Designing an antibody against a PemK/MazF family toxin

This site asks a binder to handle two kinds of chemistry at once. Its strands and helices present greasy side chains close to acidic ones, and covering the first sheds water favorably, while burying the second without a polar partner is costly. The target is a type II toxin-antitoxin system PemK/MazF family toxin from the Terrabacteria group, and the binder is an antibody Fv.

Target sequence: MLKGAVNEVWYANYPYEEDKTRTSERPSVIVFEVDDEEVIAIKLTRHEVRAYDKFDVELIEWQSAGLPSKSTARVSKFEYLKRSQLLNKKGNLHPTDEERIAESLMRYMESRD

Starting heavy and light chains: VH: QVQLVQSGAEVKKPGSSVKVSCKASGGTLGNYSIHWVRQAPGQGLEWMGIIFRGERRTYYNQRFKGRVTITADESTSTAYMELSSLRSEDTAVYYCARIRDRFSRSYDPDVWGQGTLVTVSS VL: DIVMTQTPLSLSVTPGQPASISCRSSQSLVNYLTGKLLHWYLQKPGQSPQLLIYEASKRASGVPDRFSGSGSGTDFTLKISRVEAEDVGVYYCMQSRRLPATFGQGTKLEIK

Co-folded model of the target and the binder:
Amino acid sequence: MLKGAVNEVWYANYPYEEDKTRTSERPSVIVFEVDDEEVIAIKLTRHEVRAYDKFDVELIEWQSAGLPSKSTARVSKFEYLKRSQLLNKKGNLHPTDEERIAESLMRYMESRD
Amino acid sequence: QVQLVQSGAEVKKPGSSVKVSCKASGGTLGNYSIHWVRQAPGQGLEWMGIIFRGERRTYYNQRFKGRVTITADESTSTAYMELSSLRSEDTAVYYCARIRDRFSRSYDPDVWGQGTLVTVSS
Amino acid sequence: DIVMTQTPLSLSVTPGQPASISCRSSQSLVNYLTGKLLHWYLQKPGQSPQLLIYEASKRASGVPDRFSGSGSGTDFTLKISRVEAEDVGVYYCMQSRRLPATFGQGTKLEIK
């Protein structure tokens, strides 16, 4: 099986915006598989929902997803990742949070018009 | 209701290139993704690539090894597919197809162009 | 690449009788965000393909209710409850779970 199936939670290497040769490890949830090389992931953070970003989703079942602390999905910050950027699988998103993220992602995609 | 109108049939020599156009009529391309699919005579459907309009990203079937380029021009509501280094086996009807729902991540094609016959012969 | 295998490749049906076409994929086509990423097309003689069923079981606009789709995972079925003359053509399944998108080989339906 290719790394990064939909619903899986992984730590991944993200290149720094200022210096693409450097990376930071961040937890992410895989929401789409593009092809054999790429997936689309949503970054997870320990920071709280931001008032100015109506697409942030606080995870209810972060523990069952394998995360060490309360986490927020930054839906508007989804990114295309290469599967080679995926490091360690932590678990799977709980169905409750799947639904909430899916609803937020739908709204975000509609808003980009 | 949007229709996709493709450019006319072409006869090409091996080694040349062809650029097929696909124009939205009765609307615009919008943020709708466009697939390109071909069908050789008497054969099934073969996916060539897709342009994701909202993300402005393109993906190609590696079977074509970089011979395919897919673009779009919003000002004219026209998508294009260019196939280079043509071979006789590239003789086919080429279709463009717009996805059903730009908000759905299923990307199933729904509105199809009428097809463009490209014949490659010496 | 996800391989799509259709059976049968050819089908001859008496008008008014049911027809069933199977599509098997080499990998699961299920995505929790979008459902079942398997779609059915009919290409009538001399025409462009037309969408019949999307996401395994949802009828496209204008498609008669005698067409139905079912299945999950890797096994999917298109059924026509009562075949009519206008249903003649080649039926294709297509997956959109992972690029490159791939089609089945086609099932030619004829009236007998």

All structures and outcomes here are computed predictions, and none comes from an assay. Numbering runs sequentially along each chain rather than by an antibody scheme. Binder residues are marked heavy or light, and the others belong to the target. Each variant is compared with the template, the best design so far.

1. Does swapping heavy tyrosine 59 to isoleucine and heavy phenylalanine 103 to aspartate hurt binding? The tyrosine touches target Val34 and Tyr80 and hydrogen-bonds to Glu38, while the phenylalanine rests on Met109 and Glu110. Yes, predicted binding suffers greatly, and the template stays. The variant cannot be placed reliably. Losing a hydrogen bond or bringing an acid near Glu110 could each be responsible.

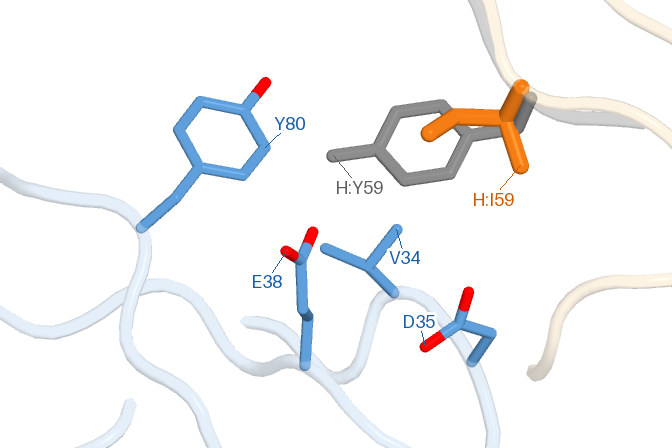
Heavy tyrosine 59 (gray) to isoleucine (orange), overlaid on the earlier pose, with target Val34, Asp35, Glu38 and Tyr80 in blue. Throughout, dashed lines are the polar contacts of just the one model drawn; the description keeps to bonds found in a majority of the models.

2. Is changing heavy arginine 102 to phenylalanine and heavy serine 106 to proline harmful or helpful to the complex? The arginine forms a salt bridge with target Asp113, and the serine has no lasting contact. Helpful, by prediction, and both swaps enter the template. Heavy Phe102 lies against target Phe32, while heavy Arg105 leaves Phe32 and takes over the bridge to Asp113. Heavy Pro106 makes no steady contact here but may stiffen the loop, so either swap could contribute.

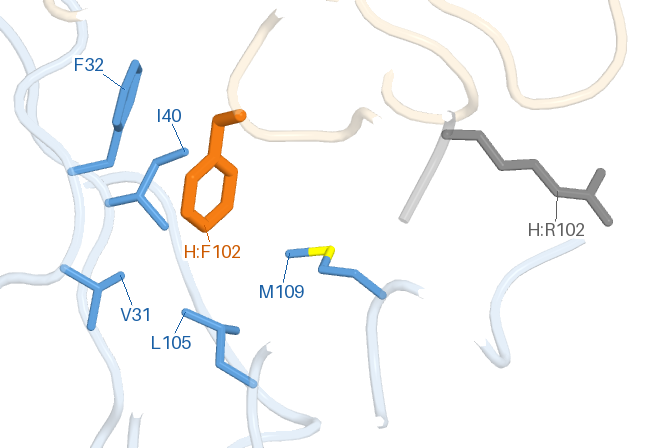
Heavy arginine 102 to phenylalanine, with the old binder overlaid on the new pose, near target Phe32, Ile40 and Met109.

3. Should light threonine 34 to phenylalanine count as a gain-of-binding variant? The threonine has no stable hold on the target. No, predicted binding is neutral, and the template stands. The ring reaches target Phe32 and Leu105, and heavy Arg105 adds contacts with Met109 and the Arg112 backbone. Heavy Glu55, however, loses its salt bridge to Arg112, so the changes may cancel.

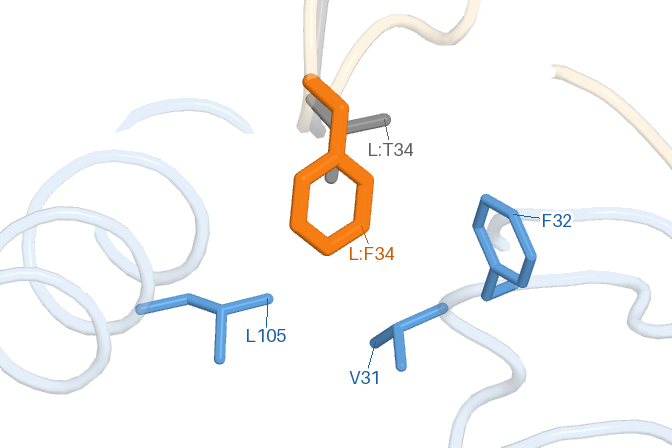
Light threonine 34 to phenylalanine, beside target Val31, Phe32 and Leu105.

4. Does swapping heavy arginine 57 to tyrosine and light asparagine 31 to phenylalanine hurt binding? The arginine pairs with target Glu38 and leans on Tyr80, and the asparagine touches Val6. Yes, modelled binding falls sharply, and neither swap is kept. No dependable arrangement of the complex emerges. A lost charge pair and crowding near Val6 are both plausible causes.

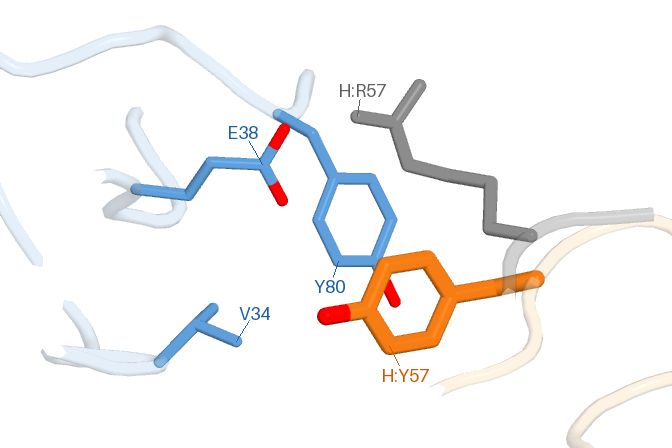
Heavy arginine 57 to tyrosine, with target Val34, Glu38 and Tyr80.

5. Is changing heavy tyrosine 59 to asparagine and heavy arginine 105 to lysine harmful or helpful? The tyrosine touches target Val34 and Asp35 and hydrogen-bonds to Glu38, while the arginine touches Glu110 and bridges to Asp113. Harmful, in the prediction, so the template stays. Heavy Asn59 bonds to Asp35 instead of Glu38, and heavy Lys105 only grazes the target. Both shorter side chains seem to miss their former partners, and their effects cannot be separated.

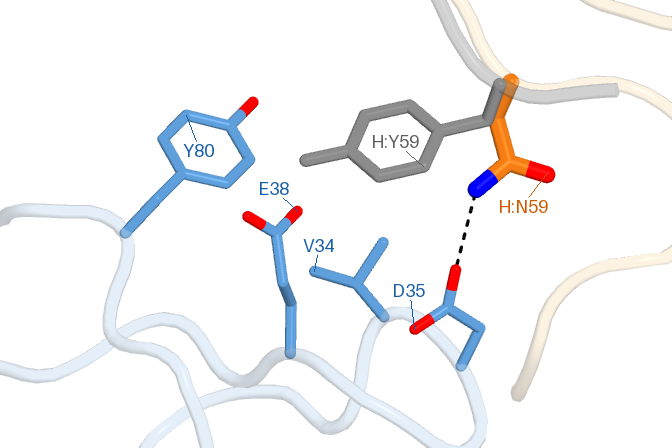
Heavy tyrosine 59 to asparagine, among target Val34, Asp35, Glu38 and Tyr80.

6. Should light leucine 33 to phenylalanine be considered a gain-of-binding variant? The leucine sits against target Val31 and Ala102. Yes, it gains predicted binding and becomes the template. The ring keeps those partners and also reaches Val6, Asn7, Leu93, Glu98 and Ile101. As the only swap, it earns the credit, probably by filling a largely hydrophobic pocket more completely.

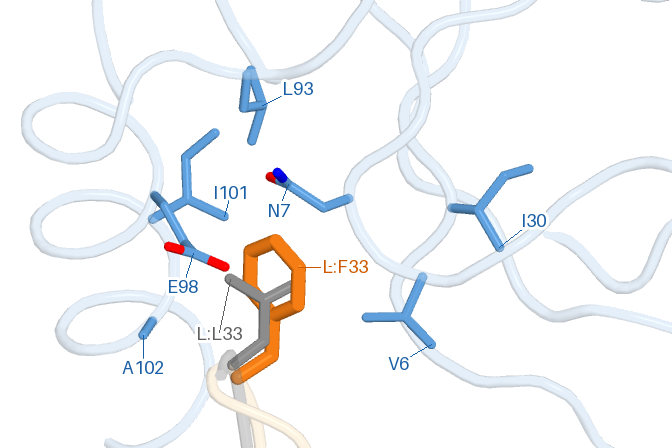
Light leucine 33 to phenylalanine, with target Val6, Asn7, Leu93, Glu98, Ile101 and Ala102.

7. Does heavy tyrosine 59 to leucine hurt binding? The tyrosine lies against target Val34 and Glu38 and hydrogen-bonds to the latter. Yes, computed binding weakens, and the tyrosine stays. Leucine merely brushes Val34 and Asp35. Its side chain cannot donate a hydrogen bond to Glu38, which, along with looser packing, probably explains the loss.

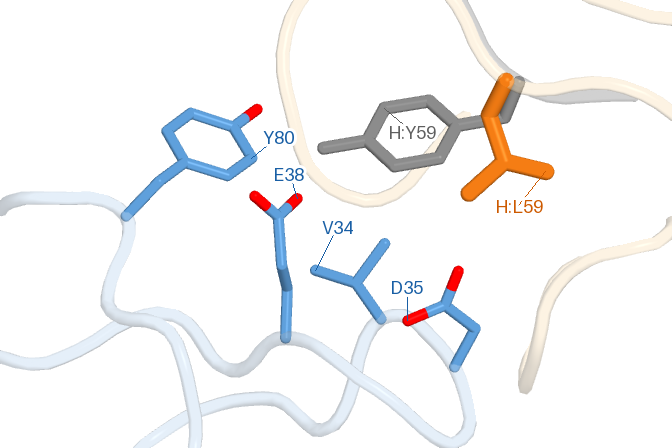
Heavy tyrosine 59 to leucine, near target Val34, Asp35, Glu38 and Tyr80.

8. Is swapping light tyrosine 32 to serine and light threonine 34 to phenylalanine harmful or helpful? The tyrosine rests on target Glu98, and the threonine has no regular partner. Helpful, as modelled, and both are carried forward. Light Ser32 hydrogen-bonds to Glu98, while light Phe34 covers target Val31, Phe32 and Leu105. That phenylalanine alone is neutral in variant 3, so the gain may come from the serine, from the pair, or from having light Phe33 between them.

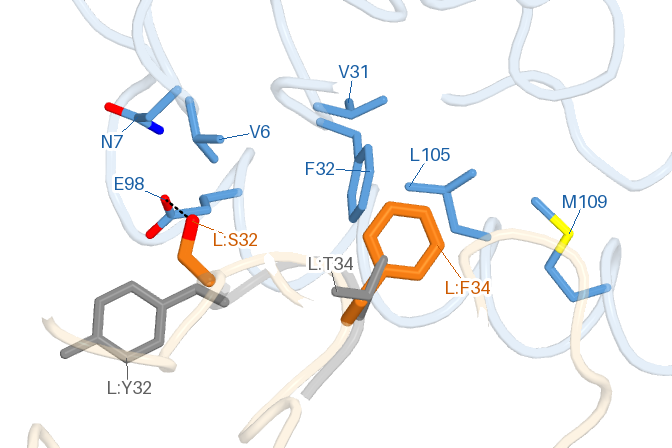
Light tyrosine 32 to serine and light threonine 34 to phenylalanine, with target Val31, Phe32, Glu98 and Leu105.

9. Should heavy tyrosine 59 to histidine with light leucine 99 to isoleucine count as a gain in binding? Both old residues touch target Val34, the leucine also bonding to it backbone to backbone, and the tyrosine hydrogen-bonds to Glu38. No, predicted binding is neutral, and the template stands. Heavy His59 keeps the Glu38 bond and touches Val34 and Tyr80, while light Ile99 matches the leucine's contacts. Each replacement apparently does the same job.

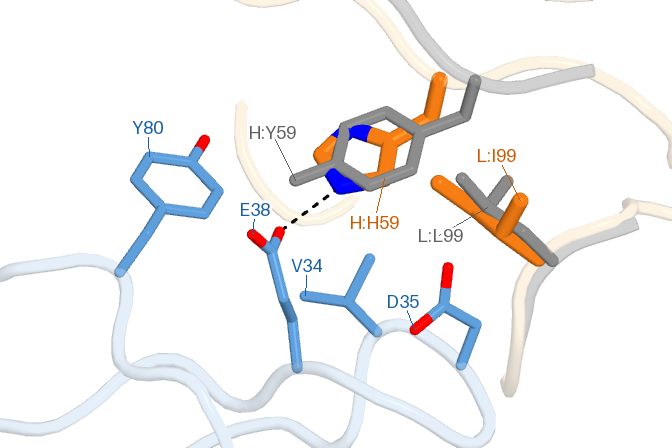
Heavy tyrosine 59 to histidine and light leucine 99 to isoleucine, beside target Val34, Glu38 and Tyr80.

10. Does swapping heavy arginine 57 to phenylalanine and light phenylalanine 33 to leucine hurt binding? The arginine bridges to target Glu38 and touches Tyr80, and the light-chain ring fills the pocket by Leu93 and Ile101. Yes, predicted binding drops steeply, and both swaps are discarded. Heavy Phe57 keeps only Tyr80, heavy Tyr59 also loses Glu38, and light Leu33 no longer reaches Asn7, Leu93 or Ile101. Undoing variant 6 probably accounts for part of the drop, and releasing Glu38 for more.

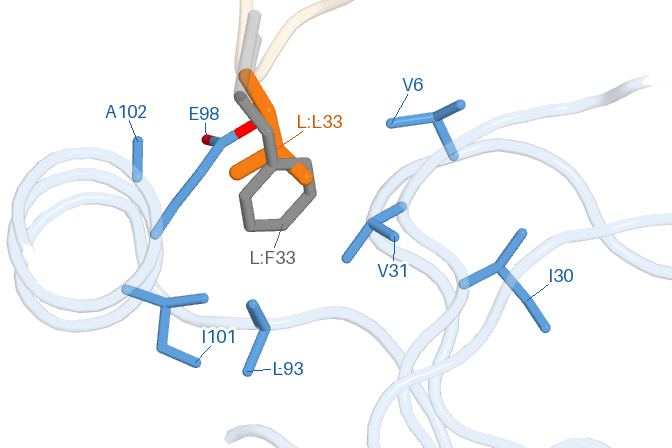
Light phenylalanine 33 to leucine, among target Val6, Val31, Leu93, Ile101 and Ala102.

11. Is changing heavy arginine 53 to leucine and heavy proline 106 to tyrosine harmful or helpful? The arginine has no persistent contact, and the proline now touches target Met106. Neither, as the prediction is roughly neutral and the template remains. Heavy Leu53 finds no partner, and heavy Tyr106 just skims Asp113, suggesting that the Met106 contact is dispensable.

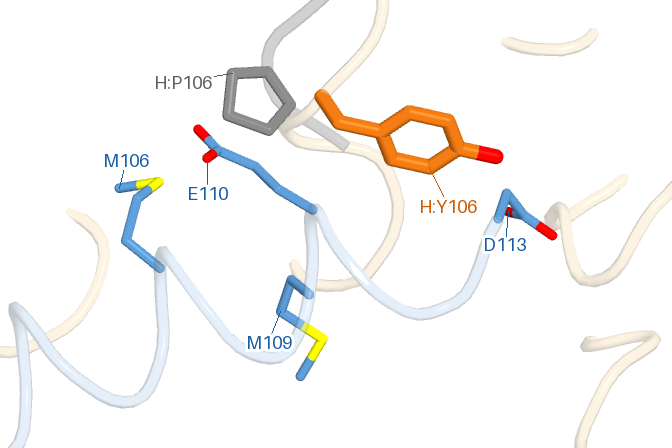
Heavy proline 106 to tyrosine, with target Met106, Met109, Glu110 and Asp113.

12. Should heavy arginine 53 to phenylalanine with heavy phenylalanine 103 to valine be considered a gain-of-binding variant? The arginine is unengaged, and the old ring now lies on target Phe78 and Tyr80. No, computed binding is about level, and neither swap is adopted. Heavy Phe53 remains unengaged. Hydrogen bonds involving backbone appear between heavy Val103 and Arg112 and between light Arg98 and Asp35, perhaps offsetting the lost aromatic packing.

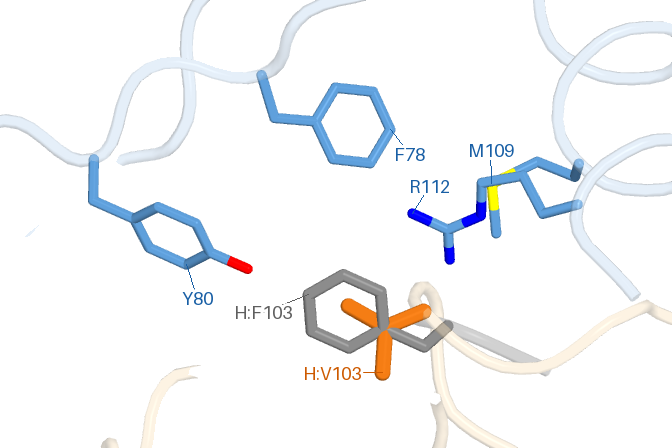
Heavy phenylalanine 103 to valine, near target Phe78, Tyr80, Met109 and Arg112.

13. Does swapping heavy phenylalanine 102 to isoleucine and light asparagine 31 to phenylalanine hurt binding? The heavy-chain ring nestles among target Phe32, Ile40, Phe78 and Met109, while the asparagine touches Val6 and hydrogen-bonds to the Val31 backbone. Yes, the predicted loss is large, and the template stays. Heavy Ile102 retains only Phe32. Light Phe31 touches Val6 and Phe32 but lacks the hydrogen bond, and light Phe34 slips off Val31. Variant 4 shares the light-chain swap, which makes it a suspect, though it is never tested alone.

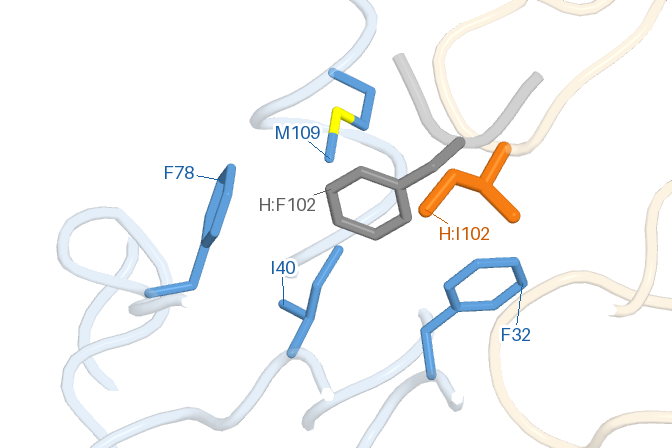
Heavy phenylalanine 102 to isoleucine, among target Phe32, Ile40, Phe78 and Met109.

14. Is heavy tyrosine 32 to phenylalanine harmful or helpful to the complex? The tyrosine makes only glancing contact with target Asp113. Neither, by prediction, and the template is unchanged. The new ring has no steady partner, and heavy Arg105 gains a salt bridge with Glu110. The hydroxyl seems to matter little at this edge of the interface.

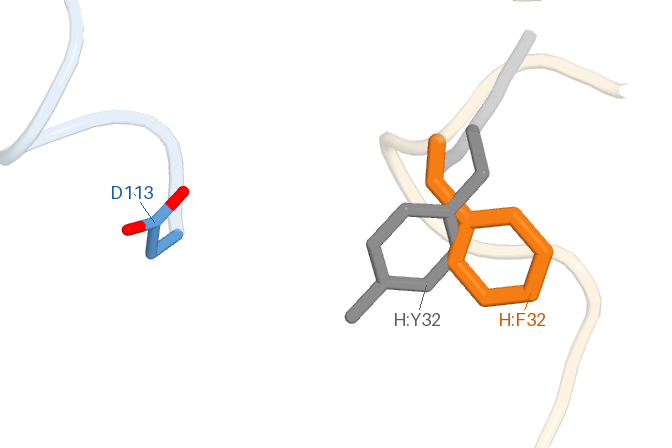
Heavy tyrosine 32 to phenylalanine, with target Asp113.

15. Should heavy tyrosine 59 to arginine with heavy phenylalanine 102 to methionine count as a gain in binding? The tyrosine touches target Val34 and bonds to Glu38, and the phenylalanine contacts Phe32, Ile40, Phe78 and Met109. No, modelled binding is neutral, so the template holds. Heavy Arg59 forms salt bridges with Asp35, Glu37 and Glu38, while heavy Met102 keeps only Phe32. The new charge pairs may compensate for reduced packing, or both swaps may simply be tolerated.

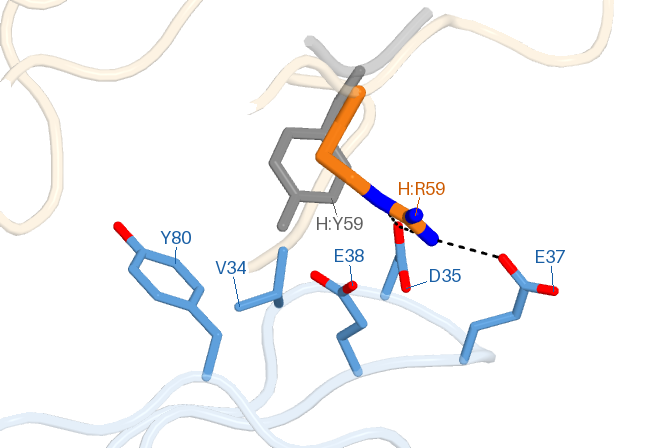
Heavy tyrosine 59 to arginine, beside target Val34, Asp35, Glu37 and Glu38.

16. Does swapping heavy phenylalanine 102 to proline and light leucine 37 to tryptophan hurt binding? The phenylalanine occupies the hydrophobic patch around target Phe32, a residue the leucine scarcely reaches. Yes, binding is expected to weaken, and neither swap is kept. Heavy Pro102 touches only Phe32, and light Trp37 has no consistent contact. Methionine loses the same packing in the neutral variant 15, so contacts alone do not settle the cause. Missing compensation or an altered loop shape could matter.

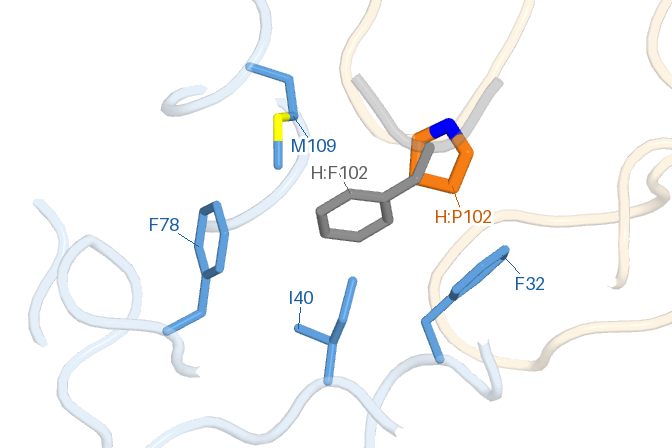
Heavy phenylalanine 102 to proline, with target Phe32, Ile40, Phe78 and Met109.

17. Is changing heavy arginine 53 to tyrosine and heavy glutamate 55 to valine harmful or helpful? The arginine has no settled contact, and the glutamate only brushes target Tyr80. Neither, with predicted binding about the same and the template retained. Heavy Tyr53 adds no contact and heavy Val55 likewise brushes Tyr80, so both positions appear peripheral.

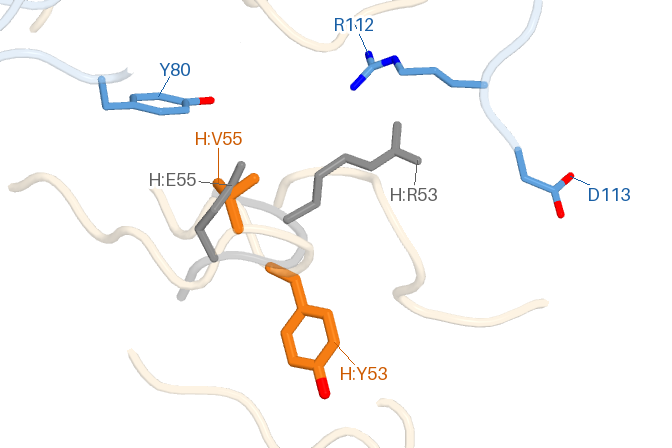
Heavy glutamate 55 to valine and heavy arginine 53 to tyrosine, near target Tyr80, Arg112 and Asp113.

The best design overall is variant 8, which ranks far above the start in predicted binding and has a confidently modelled interface. It carries heavy Phe102 and Pro106 together with light Ser32, Phe33 and Phe34.

Final sequences: VH: QVQLVQSGAEVKKPGSSVKVSCKASGGTLGNYSIHWVRQAPGQGLEWMGIIFRGERRTYYNQRFKGRVTITADESTSTAYMELSSLRSEDTAVYYCARIRDFFSRPYDPDVWGQGTLVTVSS VL: DIVMTQTPLSLSVTPGQPASISCRSSQSLVNSFFGKLLHWYLQKPGQSPQLLIYEASKRASGVPDRFSGSGSGTDFTLKISRVEAEDVGVYYCMQSRRLPATFGQGTKLEIK

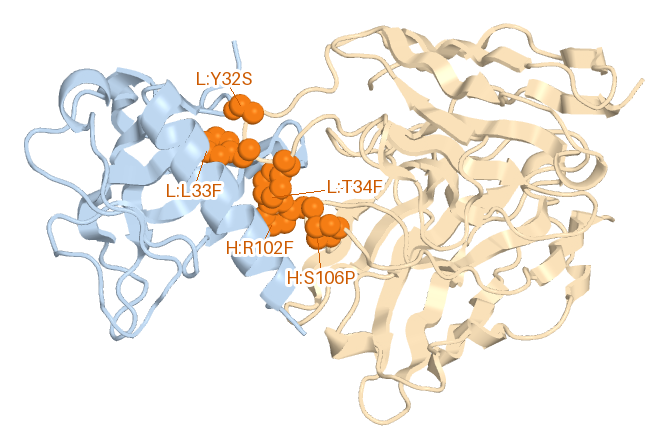
The whole final complex, with the target pale blue, the binder pale orange and side chains that differ from the start as orange spheres.

What does this target want from a binder? The predictions favor aromatic side chains on its hydrophobic patches. The clearest case is light Phe33, which outperforms leucine in the pocket lined by target Val6, Val31, Leu93, Ile101 and Ala102. Heavy Phe102 and light Phe34 both cover target Phe32, although their gains appear only alongside heavy Pro106 and light Ser32, respectively.

At the acidic residues, the predictions favor polar partners that can reach. Target Glu38 takes a salt bridge from heavy Arg57 and a hydrogen bond from heavy Tyr59, for which histidine or arginine can stand in within paired swaps. Light Ser32 bonds to Glu98, and light Arg97 and Arg98, never varied, pair with Glu33 and Asp36. Light Asn31 and the backbone of light Leu99 hold the target's main chain.

The predictions disfavor aliphatic or short side chains at heavy 59, with leucine the one tested alone. On the evidence of paired swaps, they also argue against rings at heavy 57 or light 31, isoleucine or proline at heavy 102, and aspartate at heavy 103. Heavy positions 32, 53 and 55 tolerate the swaps tried but offer no predicted gain.